# Shaping a minibinder against an Xcc1710-like domain

The target is an Xcc1710-like domain-containing protein from Alphaproteobacteria: MTQRRPRVWKSSRPRKRPDPLEFKEVTSQQETAISSYGDGGFRIGEQRSKGSILITPKGYYPWDAVEMASATLDNLKLIMDQSADIDILLVGTGDNMRPLNKPLRTSLEAAGIAVDIMATGAAARTYNILLAEGRKVAAALIAID

The starting design is a 77-residue minibinder: ETEKRREIRKAIKGFKELEELGVLGKRIVDIFIDKLEKIFDSDDPDDKKIVITIKAWIEALFEDQEGNGNSKFVFPL

Computed backbone of the complex, before any changes:
């Protein structure tokens, strides 16, 4: 019963910065299956997450990227920090396929992470299938309406 | 079993179309074509369920391309 509490933090930023990171620790990666997407966010199991999301082997977190141009190594640090446990990163680029910045892709691949890019809906569905296959998969998904 | 093999062939064609459209990348397509090829001659009922699940996934991806999503539920694991 020792480490199953989700962590919650409050947004307090004055200058339209993204909300502070909300960490949701999980006991197994199957708990991070995506139930739905749309309306500016995602549902993971029974929990609703607003905005873009990062999903890692340890849980899921708000991602402050509102579009692909906002993706940076800084805001993907949680993916990089867990790279030893991630074989595949699915990047959901929003309503339409959009490229990932080449230096960013190169950095992720140098860490041993295979990067696959698709529109967010396809990424969410593909994430679930790879998860069910037992693969070490993470996701970085731009929210769509 | 003949129906399963027919459905696998359709799924492989569907994956190749999704790759050509840019919906899925080559790595993802190759992973699942390889899986389908490994179970092509299997009589295991669990492998038949895998084919059904993959087929539904492909269909959902094509439906998403047509913009039909009012509720964007993802099929369960």
């Amino acid at each position: 019963m020792t480490q199953r509490r989700p962590r919650v933090w409050k947004s307090s930023r004055p200058r339209k910065r993204p909300d502070p990171l909300e960490f949701k620790e999980v006991t197994s990666q199957q708990e991070t299956a995506i139930s739905s997407y749309g309306d500016g966010g995602f549902r993971i199991g029974e929990q609703r997450s607003k905005g873009s999301i990062l999903i890692t082997p340890k849980g899921y977190y708000p991602w402050d990227a509102v579009e692909m141009a906002s993706a940076t190594l800084d805001n993907l640090k949680l993916i990089m920090d867990q790279s030893a446990d991630i074989d595949i990163l699915l990047v959901g680029t929003g309503d339409n396929m959009r490229p990932l910045n080449k230096p960013l892709r190169t950095s992720l691949e140098a860490a041993g992470i295979a990067v696959d890019i698709m529109a967010t809906g396809a990424a969410a569905r593909t994430y679930n299938i790879l998860l069910a296959e037992g693969r070490k998969v993470a996701a970085a998904l731009i929210a769509i309406d | 079993e003949t129906e399963k093999r027919r459905e696998i062939r359709k799924a492989i064609k569907g994956f190749k179309e999704l790759e050509e459209l840019g919906v899925l990348g080559k790595r993802i397509v190759d992973i699942f074509i390889d899986k389908l090829e490994k179970i092509f001659d299997s009589d295991d009922p669990d492998d038949k369920k895998i084919v059904i699940t993959i087929k539904a996934w492909i269909e959902a991806l094509f439906e998403d391309q047509e913009g039909n999503g009012n509720s964007k539920f993802v099929f369960p694991l």

The site spans a target helix carrying Arg125, Thr126 and Ile129, a strand around Asp116, and another strand from Ser35 to Tyr37. The binder meets it with its second and third helices and its C-terminal tail. All structures and effects on binding here are computed, not measured.

Each step makes two replacements in the parent sequence, the best design so far, and is judged against it.

## The tail and the helical face

Step 1. What follows from changing arginine 5 to glutamine and lysine 72 to arginine? Arg5 has no lasting target contact, while Lys72 lies against target Tyr37 and hydrogen-bonds to the backbones of Tyr37 and Asp145.

Result: The variant comes out ahead in the prediction and becomes the parent sequence. Arg72 keeps those contacts and also reaches target Ile144, which may explain the gain. Gln5 stays clear of the target.

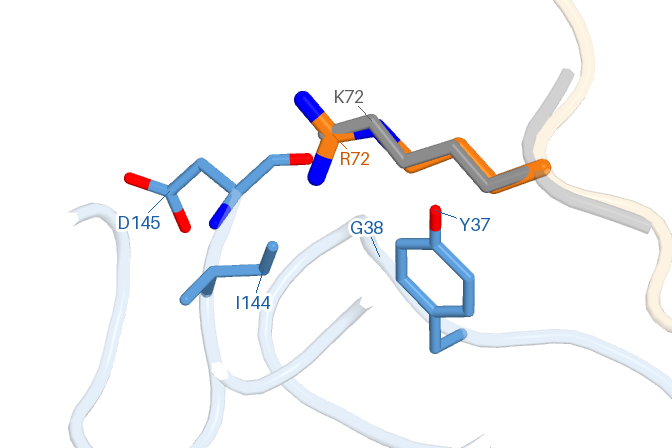
Lysine 72 to arginine near target Tyr37, Ile144 and Asp145, with the old side chain gray, the new one orange and target residues blue. Only one of the repeated predictions is pictured each time, with dashes for its possible hydrogen bonds; only those that persist from model to model count as bonds in the text.

Step 2. How does the binder take isoleucine 28 to proline and tryptophan 57 to leucine? Ile28, in the second helix, touches target Asp116 and Thr126. Trp57, in the third, covers target Arg125, Thr126 and Ile129.

Result: The calculation strongly disfavors the pair, and no reliable binding arrangement emerges. Proline may disrupt its helix, and leucine offers less surface than tryptophan, so either could be responsible.

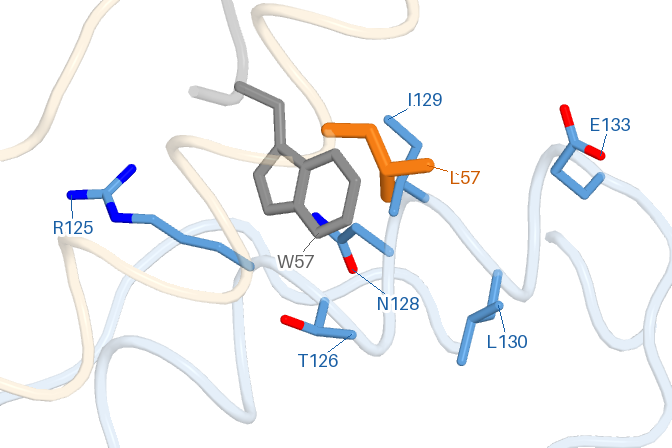
Tryptophan 57 to leucine, overlaid on the earlier pose near target Arg125, Thr126 and Ile129.

Step 3. What about isoleucine 31 to asparagine and phenylalanine 32 to lysine, both in the second helix? Ile31 grazes target Ile88 and Arg135, and Phe32 rests on target Ile129, Leu130 and Glu133.

Result: This is a poorer predicted binder. Neither new residue holds a contact, and the binder shifts. Polar side chains probably suit this largely hydrophobic patch badly.

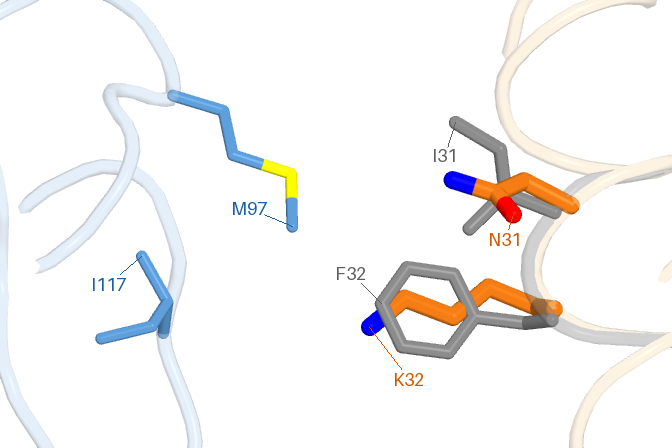
Phenylalanine 32 to lysine and isoleucine 31 to asparagine, with the old binder overlaid on the new pose near target Met97 and Ile117.

Step 4. What happens with threonine 53 to arginine and phenylalanine 73 to glutamate? Thr53, in the third helix, only brushes target Ile129. Phe73, in the tail's strand, bonds to target Arg125 through its backbone.

Result: The pair comes out far ahead in the prediction and is carried forward. Arg53 lies across target Ile129 and Ala132 and forms a salt bridge with Glu133, while Glu73 keeps the backbone bond. Arginine's long stem and charged tip plausibly suit that mixed surface, though the credit cannot be divided.

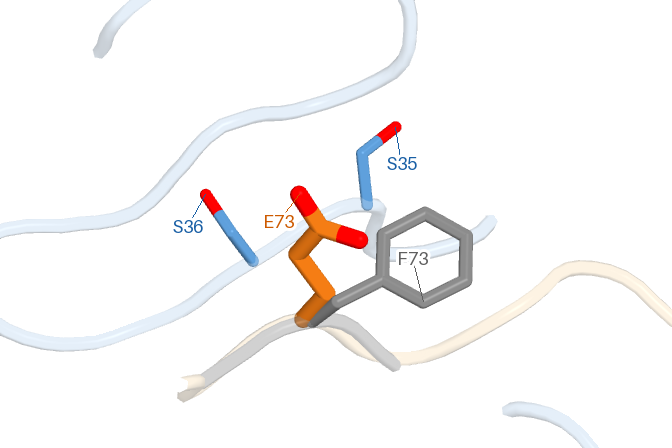
Phenylalanine 73 to glutamate beside target Ser35 and Ser36.

Step 5. Where do arginine 27 to aspartate and arginine 72 to lysine lead? Arg27, in the second helix, touches target Ala114 and pairs with Asp116, though it sits near the like-charged Arg105. Arg72 holds target Tyr37 and Asp145.

Result: The change is predicted to be very harmful. Asp27 puts a negative charge beside target Asp116, the binder moves, and Lys72 loses contact. Repulsion is a likely cause, since the starting design managed with Lys72.

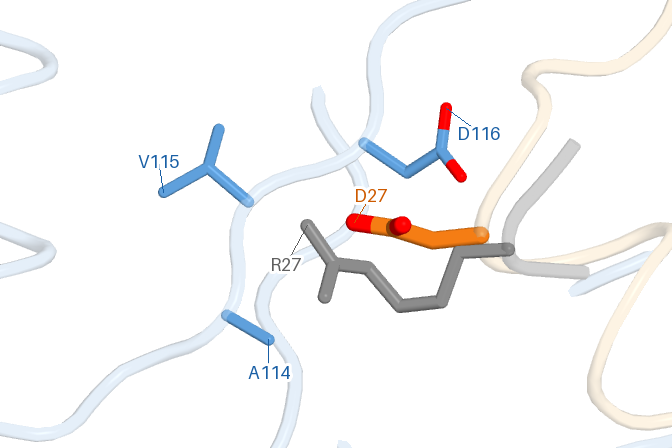
Arginine 27 to aspartate near target Ala114, Val115 and Asp116.

Step 6. What comes of tryptophan 57 to tyrosine and proline 76 to valine? Trp57 covers target Arg125, Thr126 and Ile129, whereas Pro76, in the tail, has no stable contact.

Result: The calculation favors this variant, the new parent sequence. Tyr57 covers the same residues and adds a hydrogen bond to target Thr126. Val76 nestles against target Ile34, Ser35, Tyr37 and Arg125 and pairs with the Ser35 backbone, using an amide hydrogen that proline lacks. The tail realigns, bringing Arg72 to target Asp39 and Glu73 to target Ser36, Arg43 and Arg48. Both replacements may contribute.

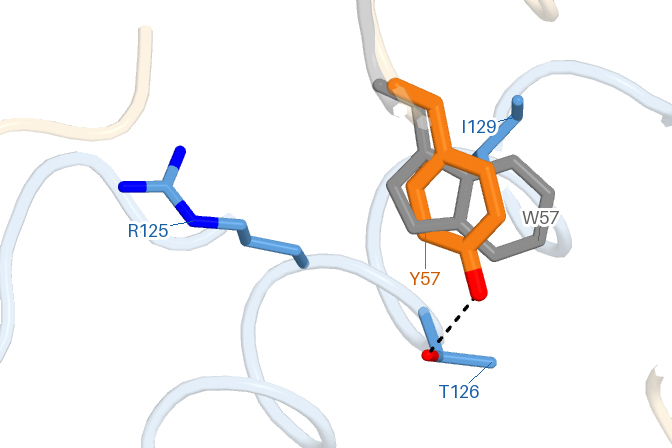
Tryptophan 57 to tyrosine against target Arg125, Thr126 and Ile129.

## Around the target's helix and strands

Step 7. What is the effect of alanine 60 to tyrosine and glutamate 73 to arginine? Ala60, in the third helix, sits against target Arg125. Glu73 hydrogen-bonds to target Ser36 and forms salt bridges with Arg43 and Arg48.

Result: The variant falls far behind in the prediction. Tyr60 gains hydrogen bonds to target Tyr37 and Arg125, but the binder shifts and Arg73 makes only glancing contacts. Reversing the charge beside two target arginines probably hurts, and the bulky ring may too.

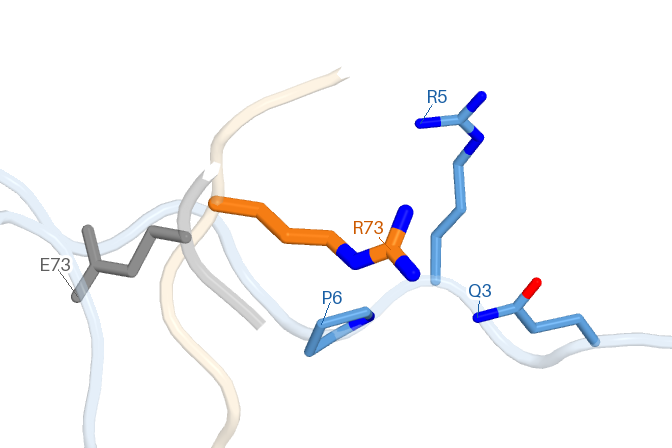
Glutamate 73 to arginine, with the old binder overlaid on the new pose near target Gln3, Arg5 and Pro6.

Step 8. How do isoleucine 58 to valine and leucine 77 to asparagine fare? Ile58 makes no regular target contact, and the terminal Leu77 leans on target Ala33, Ile34 and Ser35.

Result: They are predicted to be harmless but no help, so the parent sequence stays. Val58 remains off the target and Asn77 just skims target Asn128, suggesting that the terminal packing is dispensable.

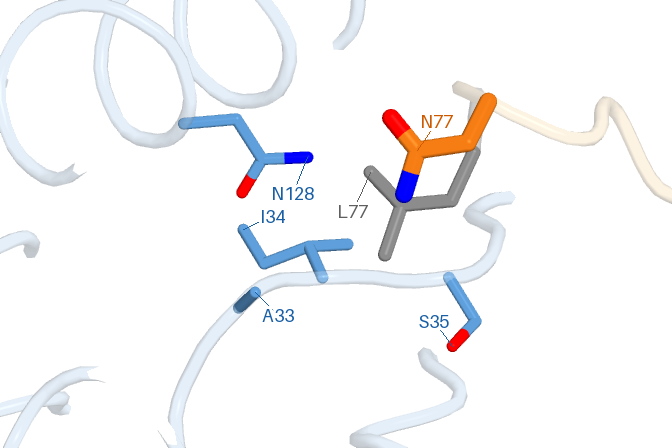
Leucine 77 to asparagine near target Ala33, Ile34, Ser35 and Asn128.

Step 9. And phenylalanine 32 to leucine with isoleucine 50 to valine? Phe32 rests on target Ile129 and Leu130, while Ile50, in the third helix, grazes target Glu133.

Result: The prediction is about level, and neither is kept. Val50 still grazes target Glu133, and Leu32 retains Ile129 but not Leu130. A fairly large hydrophobic side chain seems sufficient at 32.

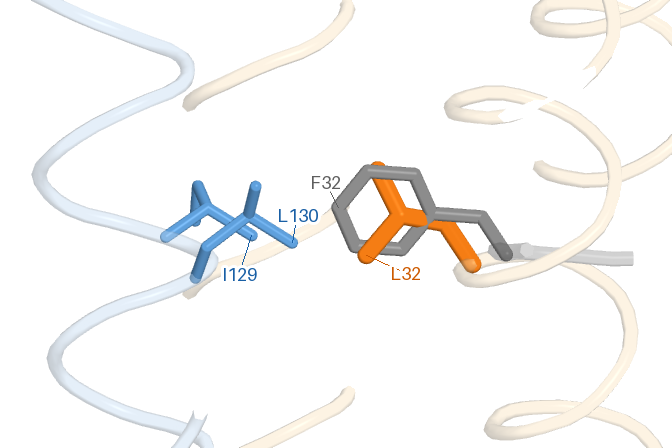
Phenylalanine 32 to leucine beside target Ile129 and Leu130.

Step 10. What do valine 23 to leucine and alanine 60 to methionine do? Val23, in a loop, lightly touches target Met118 and Ala122, and Ala60 meets target Arg125.

Result: The calculation disfavors them. Both larger residues touch the same partners as before, so the contacts do not explain the loss.

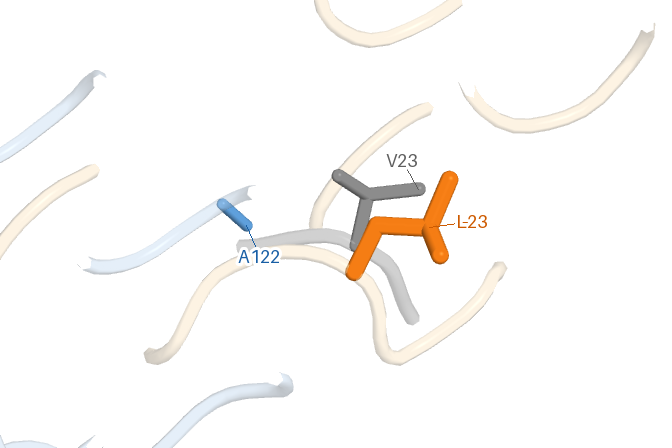
Valine 23 to leucine near target Ala122.

Step 11. How does the design respond to arginine 27 to glutamine and arginine 72 to isoleucine? Arg27 touches target Ala114 and forms a salt bridge with Asp116. Arg72 pairs backbones with target Asp39.

Result: It comes out behind in the prediction. Gln27 offers target Asp116 only a hydrogen bond, Ile72 moves to target Tyr37, and in the shifted pose Glu73 loses target Ser36 and Arg43. Weaker charge pairing at both places may be the cost.

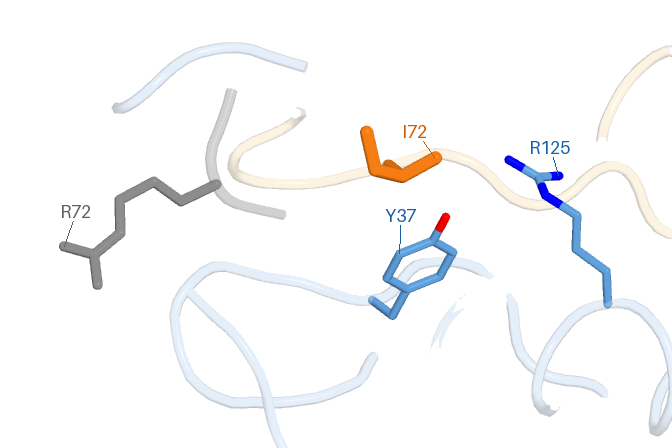
Arginine 72 to isoleucine, with the old binder overlaid on the new pose near target Tyr37 and Arg125.

## The third helix and the C-terminus

Step 12. What if tyrosine 57 goes to valine and leucine 77 to asparagine? Tyr57 covers target Arg125, Thr126 and Ile129, and Leu77 contacts target Ala33 through Ser35.

Result: This is a much poorer predicted binder. Val57 loses target Thr126, Arg53 loses its packing on the target helix, and Asn77 only skims target Asn128. Since Asn77 was tolerated in step 8, the missing ring is the likely cause.

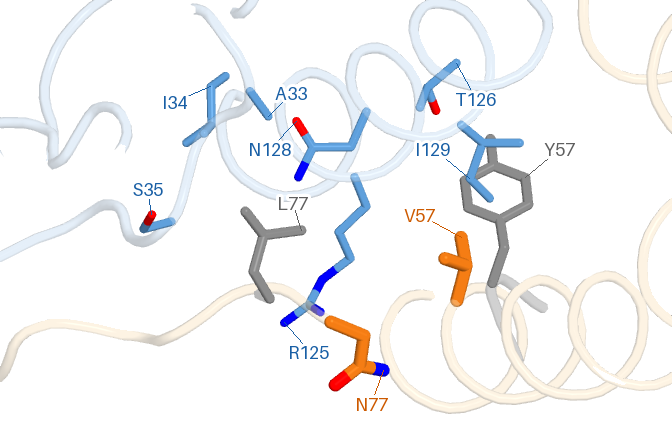
Tyrosine 57 to valine and leucine 77 to asparagine, with target Ala33 to Ser35, Arg125, Thr126 and Ile129.

Step 13. What about tyrosine 57 to leucine with aspartate 64 to glutamine? Tyr57 hydrogen-bonds to target Thr126, and Asp64, further along the same helix, forms a salt bridge with target Arg125.

Result: The pair is strongly disfavored by the calculation. Leu57 touches target Ala122, Arg125 and Ile129 but misses Thr126, and Gln64 has no lasting partner. Losing either the ring or the charge could matter.

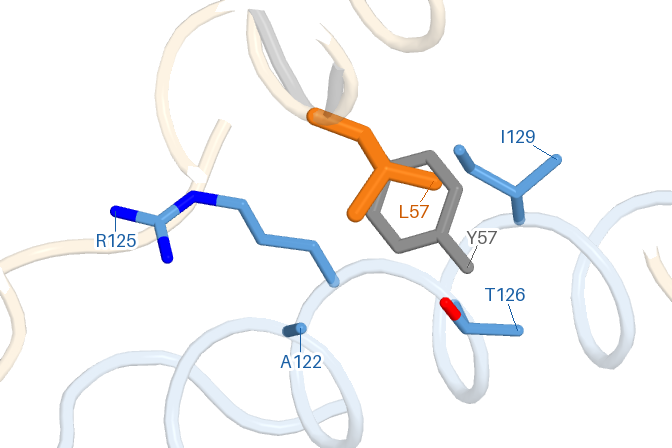
Tyrosine 57 to leucine, with the old binder overlaid on the new pose near target Ala122, Arg125, Thr126 and Ile129.

Step 14. How does the tail handle arginine 72 to histidine and leucine 77 to asparagine? Arg72 holds target Asp39, and Leu77 lies on target Ala33 through Ser35.

Result: Predicted binding is essentially unchanged, and the parent sequence stands. Both new residues make only faint contacts, but Glu73 gains a backbone bond to target Asp39, perhaps compensating.

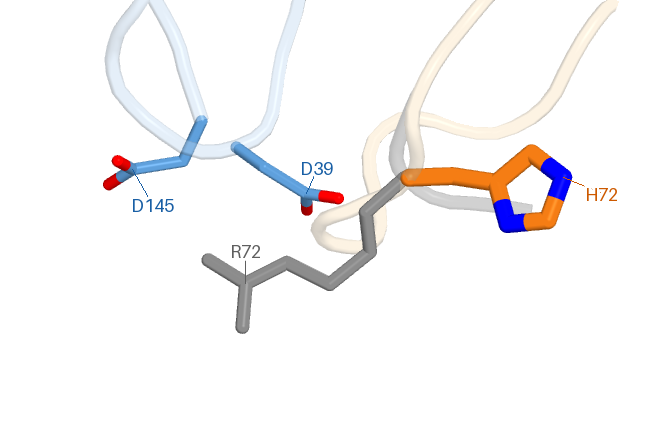
Arginine 72 to histidine near target Asp39 and Asp145.

Step 15. What follows from tyrosine 57 to glutamate and leucine 77 to tyrosine? Tyr57 spans target Arg125, Thr126 and Ile129, while Leu77 meets target Ala33 through Ser35.

Result: The prediction puts this variant far behind. Glu57 forms a salt bridge with target Arg125 but loses Thr126, binder Arg53 and Ile54 come off target Ile129, and Tyr77 hardly engages. A charge pair apparently cannot replace the ring's broad coverage.

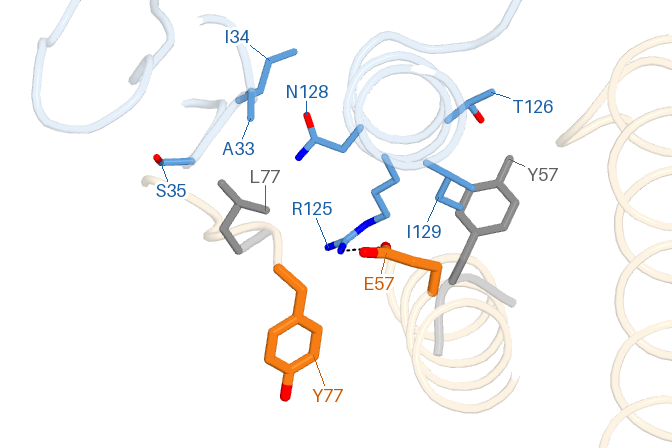
Tyrosine 57 to glutamate and leucine 77 to tyrosine, with target Ala33 to Ser35, Arg125, Thr126 and Ile129.

Step 16. What happens with leucine 61 to lysine and leucine 77 to isoleucine? Leu61, in the third helix, rests on target Ala122 and Arg125, and Leu77 on target Ala33 through Ser35.

Result: They are predicted to be very harmful, leaving no trustworthy pose. Because position 77 has tolerated a more drastic replacement, suspicion falls on Lys61, a positive charge placed beside target Arg125.

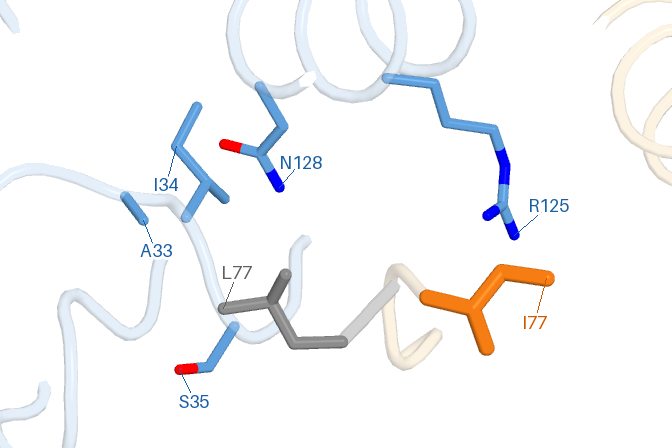
Leucine 77 to isoleucine near target Ala33, Ile34, Ser35, Arg125 and Asn128.

Step 17. How do phenylalanine 75 to glutamate and leucine 77 to phenylalanine compare? Phe75, in the tail's strand, touches target Ser36, and Leu77 touches target Ala33 through Ser35.

Result: The calculation has no real preference, so neither is adopted. Glu75 and Phe77 make backbone hydrogen bonds to target Arg125 and Asn128 respectively, and Val76 gains packing, which may offset what is lost.

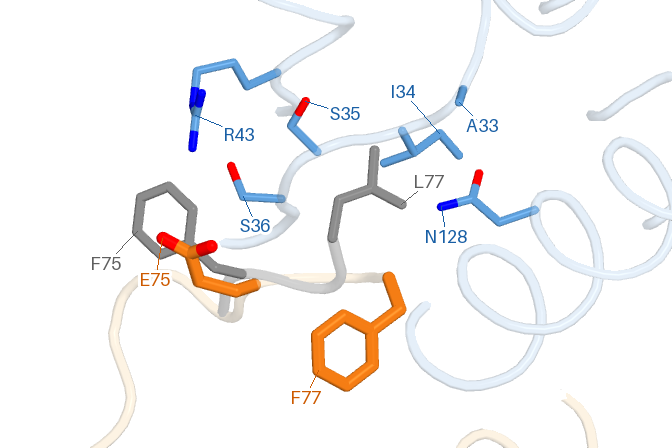
Phenylalanine 75 to glutamate and leucine 77 to phenylalanine near target Ala33 to Ser36, Arg43 and Asn128.

Step 18. What comes of phenylalanine 32 to valine and valine 74 to leucine? Phe32 covers target Ile129 and Leu130. Val74 rests on target Tyr37 and pairs with its backbone.

Result: The variant is a poorer predicted binder. Val32 loses contact, while Leu74 touches more residues but pairs with target Ser35 instead, and Glu73 loses its bond to target Ser36. Valine may be too short at 32, or the displaced tail may be at fault.

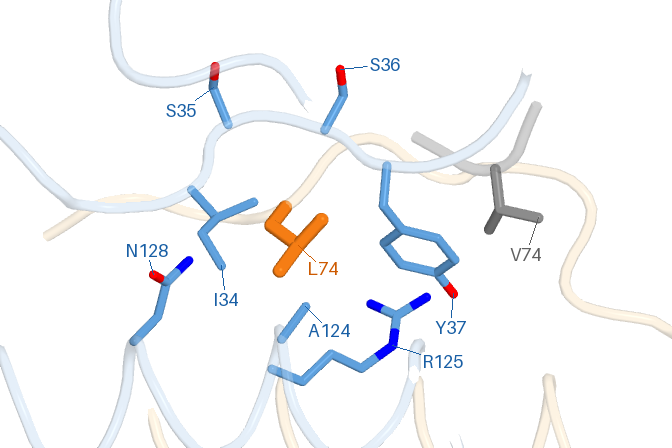
Valine 74 to leucine, with the old binder overlaid on the new pose near target Ile34 to Tyr37, Ala124 and Arg125.

## The whole interface

The best design comes from step 6 and is a far better predicted binder than the start, with a confidently modelled interface. It carries Gln5, Arg53, Tyr57, Arg72, Glu73 and Val76: ETEKQREIRKAIKGFKELEELGVLGKRIVDIFIDKLEKIFDSDDPDDKKIVIRIKAYIEALFEDQEGNGNSREVFVL

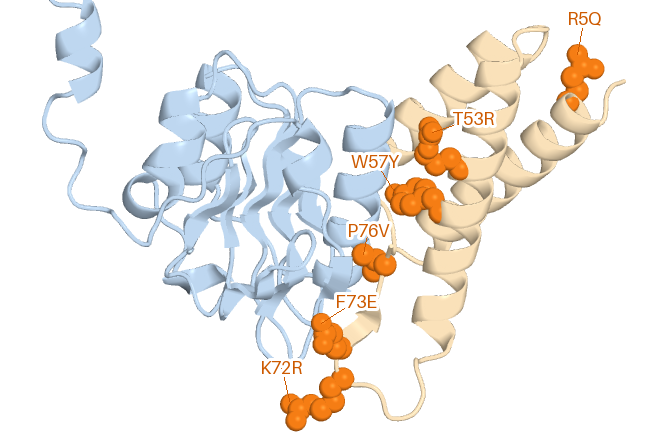
The final complex, with the target pale blue, the binder pale orange and side chains that differ from the start as orange spheres.

Since replacements came in pairs, single-position preferences are inferences. On the target helix, the predictions favor an aromatic residue at binder position 57, with tyrosine able to bond to target Thr126. Around it they favor hydrophobic Ile28 and Leu61, phenylalanine or leucine at 32, a small residue at 60, and Arg53 lying across target Ile129 and Ala132.

They also favor complementary charges: binder Arg27 by target Asp116, binder Asp64 by target Arg125, and binder Glu73 by target Arg43 and Arg48. In the tail, Val74 and Val76 pair with the backbone of target Tyr37 and Ser35, while positions 75 and 77 appear tolerant.

The calculations argue against losing the ring at 57, reversing the charge at 27 or 73, placing lysine at 32 or 61, and putting proline in the second helix.